# Antibody variants against a Shewanella tetratricopeptide repeat protein

The target was a tetratricopeptide repeat protein from Shewanella: MNMIKSFVNTAHLYRLGHEAEASVALRQCIDEMEKNYPEVIKRPTFGQIISPMLQAQERQDWLALADYLEYELPQLF

The starting binder was a 239-residue antibody Fv, made of heavy-chain and light-chain variable domains: VH: EVQLVESGGGLVQPGGSLRLSCAASGFLFEIYTMNWVRQAPGKGLEWVGEIKPEYKGYTTHYAESVKGRFTISRDDSKNSLYLQMNSLKTEDTAVYYCARNQGHRIPIPGPGLGMDPWGQGTTVTVSS VL: DIVMTQTPLSLSVTPGQPASISCKSSQSLVKSNGITLLNWVLQKPGQSPQRLIYEATNRASGVPDRFSGSGSGTDFTLKISRVEAEDVGVYYCMQLYSLPTFGQGTKLEIK

The site lay on the target's helices. One stretch contributed S23, V24, L26, R27, Q28, I30, D31 and E34, followed by I41 and then F46, G47, I50, S51, L54, Q55, Q57 and E58, giving a mixture of hydrophobic, polar and charged side chains.

All structures and binding outcomes here were computed, by scoring predicted interfaces, and none was measured. Antibody residues were numbered sequentially along each chain. Each design was made from, and compared with, the best one so far, called the parent. The first parent was the starting Fv, which the model could not place on the target with confidence.

## Heavy-chain I106F

The I106F mutation in CDR-H3 was inferior by the score, and the starting Fv remained the parent. It exchanged a branched aliphatic side chain for a larger aromatic one. Neither version had a reliable placement on the target, so contacts could not explain the difference.

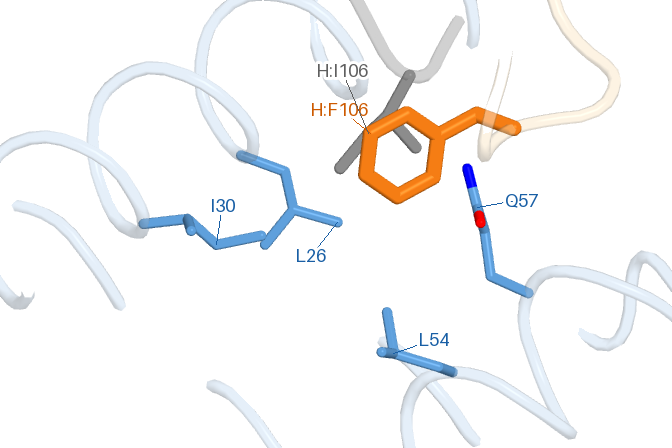
Heavy-chain I106F, with the old binder overlaid on the new pose, showing the old side chain in gray, the new one in orange and target L26, I30, L54 and Q57 in blue. Here and below, any dashes link polar atoms that lie close in one sampled model; only those that persist from model to model count as bonds in the text.

## Heavy-chain R105L

With R105L, also in CDR-H3, the antibody was more likely to bind, by the model, and this design became the parent. The arginine version had lacked a dependable pose, whereas the leucine could be located, just grazing target Q57. So slight a contact explained little, although removing a long, positively charged side chain may have helped the loop approach a surface bearing target R27.

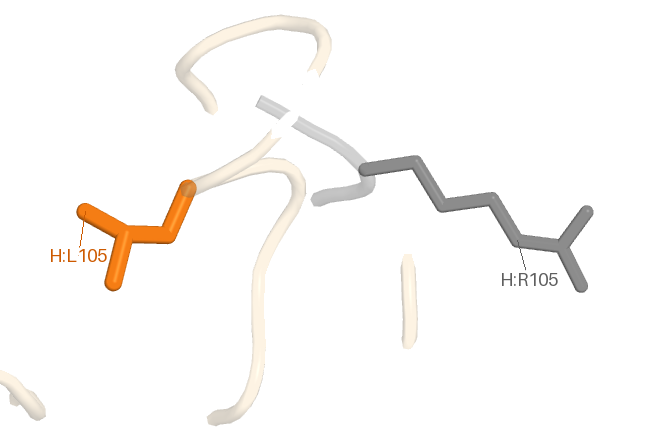
Heavy-chain R105L, with the old binder overlaid on the new pose and no target residue near enough to draw.

## Heavy-chain P111Y

P111Y in CDR-H3 gave a design far superior by the score, and it was carried forward with R105L. The proline had made no consistent contact, but the tyrosine lay against target V24 and R27. Elsewhere in the loop, heavy-chain L105 gained a backbone hydrogen bond to target R27 and packing against target L54, while heavy-chain I108 reached target V24. The ring probably offered a broad face for the valine and arginine, and losing proline may also have let the loop settle differently.

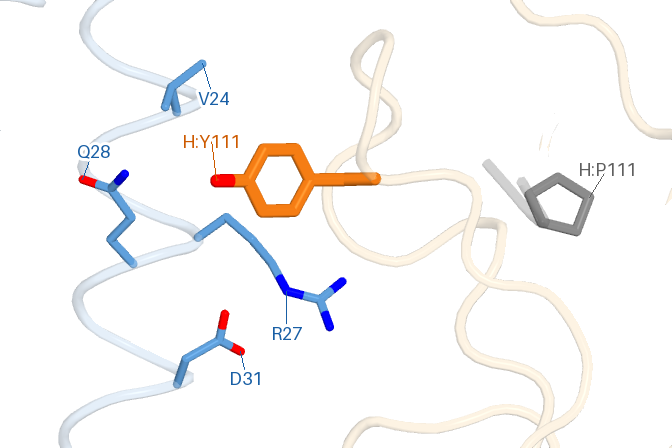
Heavy-chain P111Y beside target V24, R27, Q28 and D31, with the old binder overlaid on the new pose.

## Heavy-chain L28A

Trimming a CDR-H1 side chain with L28A made binding far less likely, by the model, so leucine stayed. It had rested against target E34, I41 and F46, with a backbone hydrogen bond to E34. Alanine kept that bond and the contacts with I41 and F46 but lost the packing against E34. Heavy-chain E30 picked up target F46, while heavy-chain L105 lost its hydrogen bond to target R27. A methyl group was probably too small to cover this patch well.

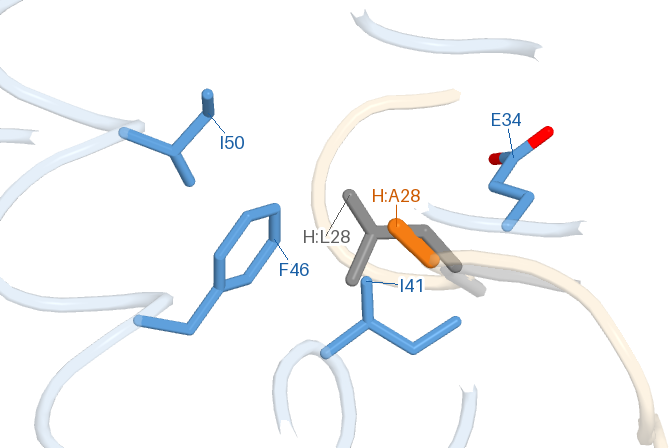
Heavy-chain L28A with target E34, I41, F46 and I50.

## Heavy-chain L105D

The L105D design was far inferior by the score and was dropped. In the parent, leucine packed against target R27 and L54 and hydrogen-bonded to R27 through its backbone, whereas aspartate held no lasting contact. Heavy-chain I106 also lost target S23 and L26, and heavy-chain Y111 lost target R27. New packing from heavy-chain I31 to target I30 and a backbone hydrogen bond from heavy-chain Q102 to target R27 did not compensate. Despite the nearby arginine, the position seemed to suit a hydrophobic side chain better than an acidic one.

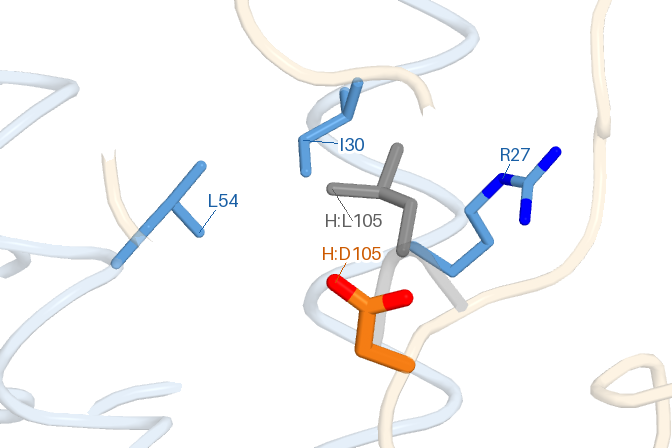
Heavy-chain L105D with target R27, I30 and L54.

## Heavy-chain L105F

By the model, L105F left the antibody much less likely to bind, and the parent stood. Phenylalanine still met target L54 and reached target I30, but it gave up both the packing and the backbone hydrogen bond with target R27. Hydrophobicity alone was apparently insufficient, perhaps because the bulkier ring shifted the backbone away from the arginine.

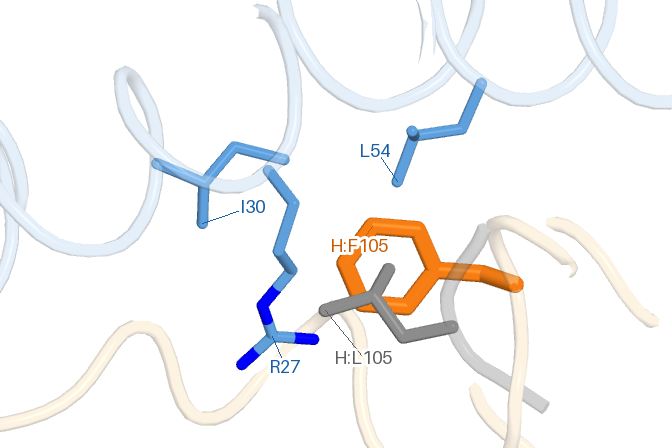
Heavy-chain L105F with target R27, I30 and L54.

## Heavy-chain K56H

In CDR-H2, K56H proved far inferior by the score and was not kept. Lysine had lain along target E58 and formed a salt bridge with it, whereas the histidine design could not be positioned reliably. Histidine is shorter and mostly uncharged at neutral pH, so it probably lacked the reach and charge for that pairing.

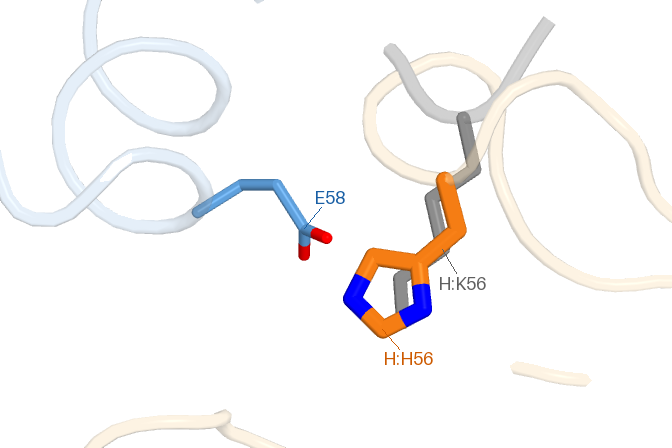
Heavy-chain K56H with target E58.

## Heavy-chain Y32N

The model rated the CDR-H1 mutation Y32N far less likely to bind, and tyrosine was retained. In the parent it both packed against target E34 and hydrogen-bonded to it. With asparagine, the placement of the antibody became uncertain. An amide can also donate a hydrogen bond, but this one presumably fell short of the glutamate and could not replace the ring's surface.

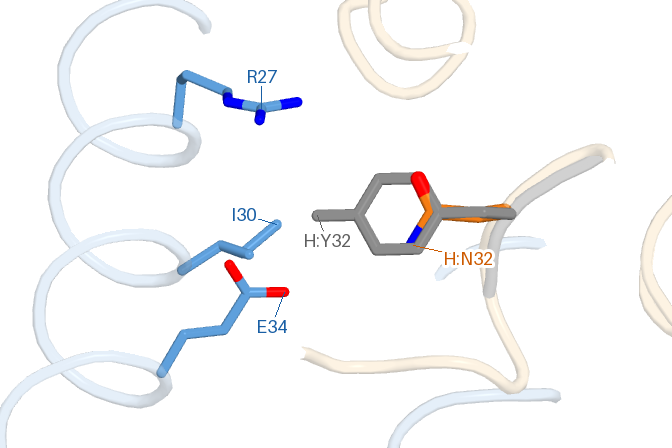
Heavy-chain Y32N with target R27, I30 and E34.

## Heavy-chain L105Q

L105Q scored as far inferior to the parent and was set aside. Glutamine only brushed target E58, keeping none of leucine's interactions with target R27 and L54, although heavy-chain Y32 gained a hydrogen bond to that arginine. Taken with the arginine, aspartate and phenylalanine versions, this suggested that heavy-chain position 105 needed both the nonpolar character and the moderate size of leucine.

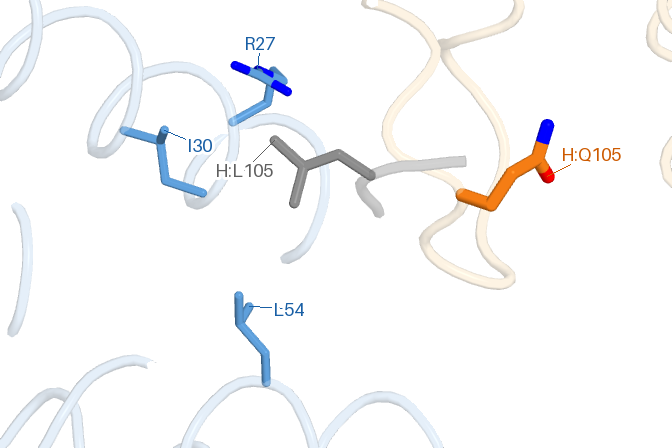
Heavy-chain L105Q with target R27, I30 and L54.

## Heavy-chain L28H

With L28H, predicted binding became far less likely, and the parent was unchanged. Leucine's contacts with target E34, I41 and F46 gave way to a complex too uncertain to interpret. A polar ring plausibly suited the isoleucine and phenylalanine poorly. Alongside the alanine result, this pointed to a preference for substantial aliphatic bulk.

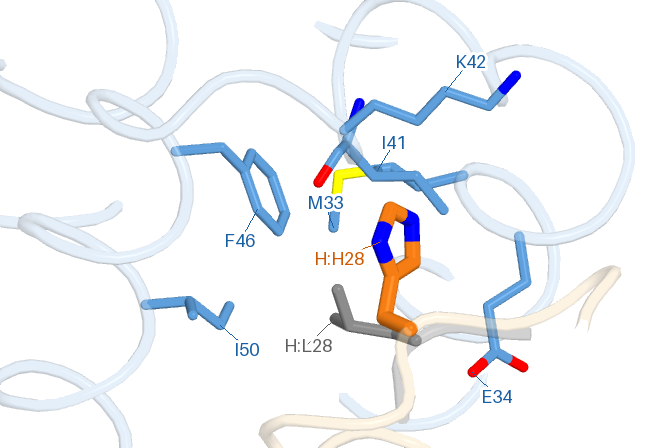
Heavy-chain L28H overlaid on the parent's pose, with target M33, E34, I41, K42, F46 and I50.

## Heavy-chain H104D

The CDR-H3 mutation H104D was superior by the score and joined R105L and P111Y in the parent. Neither histidine nor aspartate made a persistent contact with the target, so the interface did not explain the gain. An effect on the loop's shape or overall charge was possible but remained conjecture.

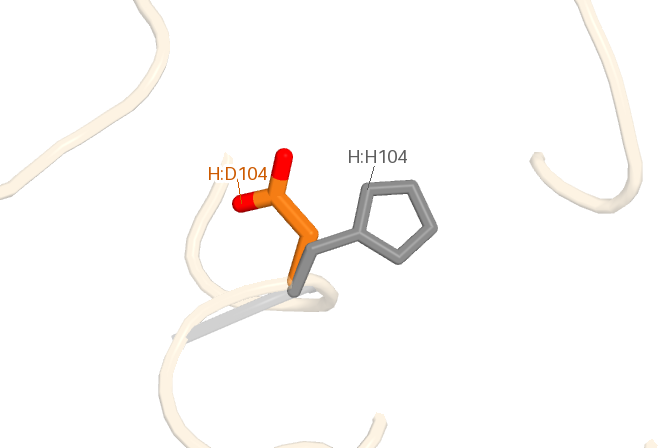
Heavy-chain H104D, with no target residue near enough to draw.

## Heavy-chain E30L

E30L in CDR-H1 made the design more likely to bind, by the model, and was carried forward. Glutamate had only skimmed target G47 and I50, while leucine settled against G47. A glycine leaves the helix surface exposed, and a nonpolar side chain could probably cover it without the cost of stripping water from a carboxylate.

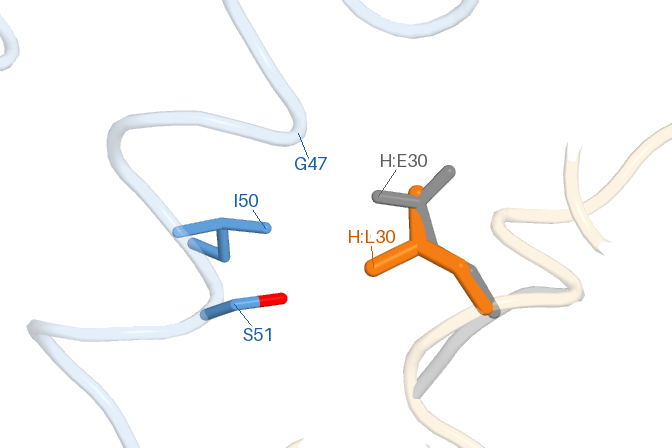
Heavy-chain E30L with target G47, I50 and S51.

## Heavy-chain I108N

By the score, I108N in CDR-H3 was inferior, so isoleucine stayed. It had packed against target S23 and V24, whereas asparagine made only glancing contact with S23. Heavy-chain L105 also lost its hydrogen bond to target R27 and its packing against target L54, and heavy-chain Y111 came away from R27. The isoleucine's hydrophobic contact may therefore have helped seat the surrounding loop.

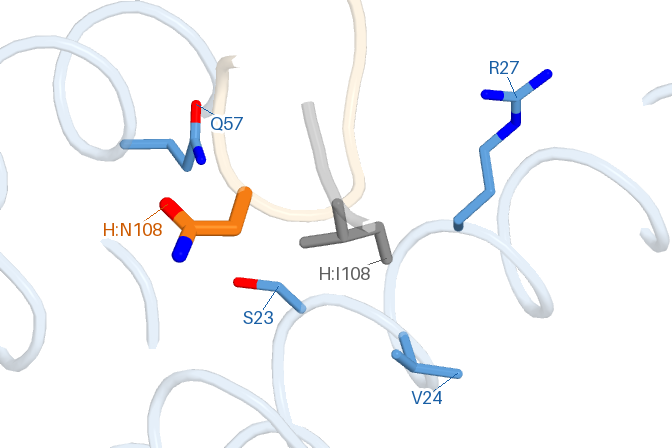
Heavy-chain I108N with target S23, V24, R27 and Q57.

## Heavy-chain Y111D

The Y111D design was far less likely to bind, by the model, and was discarded. Tyrosine had leaned on target R27, but aspartate found no stable contact despite its complementary charge. Heavy-chain L105 lost its hydrogen bond to target R27 and its contact with target L54, while heavy-chain I106 traded target S23 for I30. As with the proline comparison, the aromatic surface appeared to support the loop's fit.

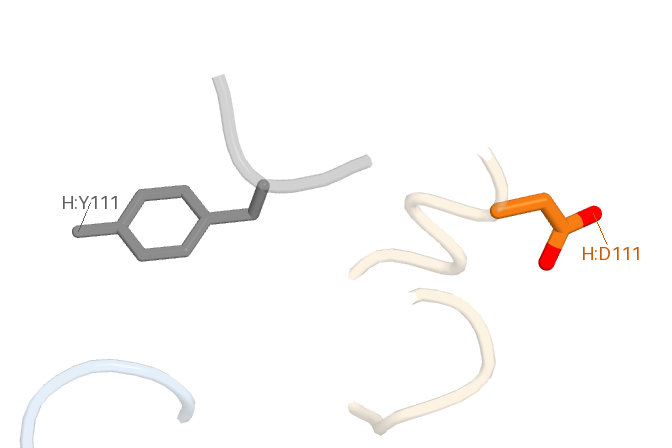
Heavy-chain Y111D, with the old binder overlaid on the new pose and no target residue near enough to draw.

## Heavy-chain Q102R

Q102R in CDR-H3 left the score essentially level, and the parent was kept. Glutamine had made marginal contact with target R27, and arginine placed a second positive charge close to it. Any repulsion seemed to cost little, perhaps because the position contributed little to the interface.

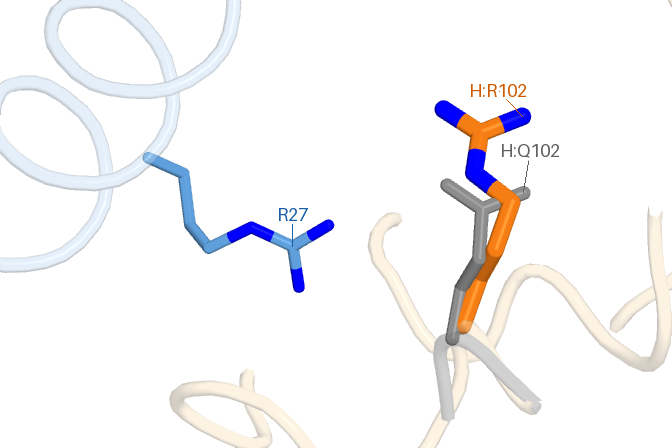
Heavy-chain Q102R with target R27.

## Heavy-chain E30L+H104D+R105L+P111Y

The best design overall combined heavy-chain E30L+H104D+R105L+P111Y: VH: EVQLVESGGGLVQPGGSLRLSCAASGFLFLIYTMNWVRQAPGKGLEWVGEIKPEYKGYTTHYAESVKGRFTISRDDSKNSLYLQMNSLKTEDTAVYYCARNQGDLIPIPGYGLGMDPWGQGTTVTVSS VL: DIVMTQTPLSLSVTPGQPASISCKSSQSLVKSNGITLLNWVLQKPGQSPQRLIYEATNRASGVPDRFSGSGSGTDFTLKISRVEAEDVGVYYCMQLYSLPTFGQGTKLEIK

It was far superior to the starting Fv by the score, and its interface was predicted with confidence. The contacts came from all three heavy-chain CDRs, with no light-chain residue among them.

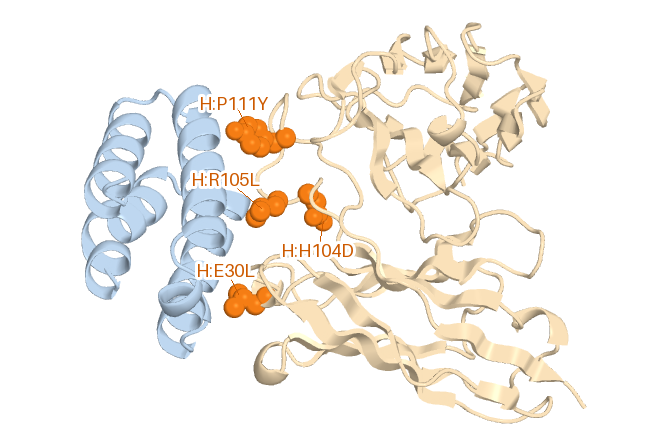
The final complex, with the target in pale blue, the binder in pale orange and the side chains of heavy-chain E30L+H104D+R105L+P111Y as orange spheres.

## What the predictions favored

In CDR-H3, the predictions favored hydrophobic packing around target R27. Heavy-chain L105 spanned target R27 and L54 and supplied a backbone hydrogen bond, while an aromatic ring at heavy-chain 111 lay against the arginine. Branched aliphatic side chains suited heavy-chain 106, against target S23, L26, R27, L54 and Q57, and heavy-chain 108, against target S23 and V24. Aspartate was preferred to histidine at heavy-chain 104, for no visible reason.

In CDR-H1, they favored leucine at heavy-chain 28 over target E34, I41 and F46, leucine at heavy-chain 30 over target G47, and tyrosine at heavy-chain 32 to hydrogen-bond with target E34. In CDR-H2, heavy-chain K56 provided a long, positive partner for target E58. Heavy-chain I31 met target I50 and L54, and heavy-chain Y55 met target S51, L54 and E58, though neither was varied.

The heavy-chain changes to avoid, by these predictions, were polar or charged replacements at 28, 105, 108 and 111, shorter side chains at 28, 32 and 56, and phenylalanine at 105 or 106. Target R27 was better served by well-fitted packing and a backbone hydrogen bond than by aspartate at heavy-chain 105 or 111.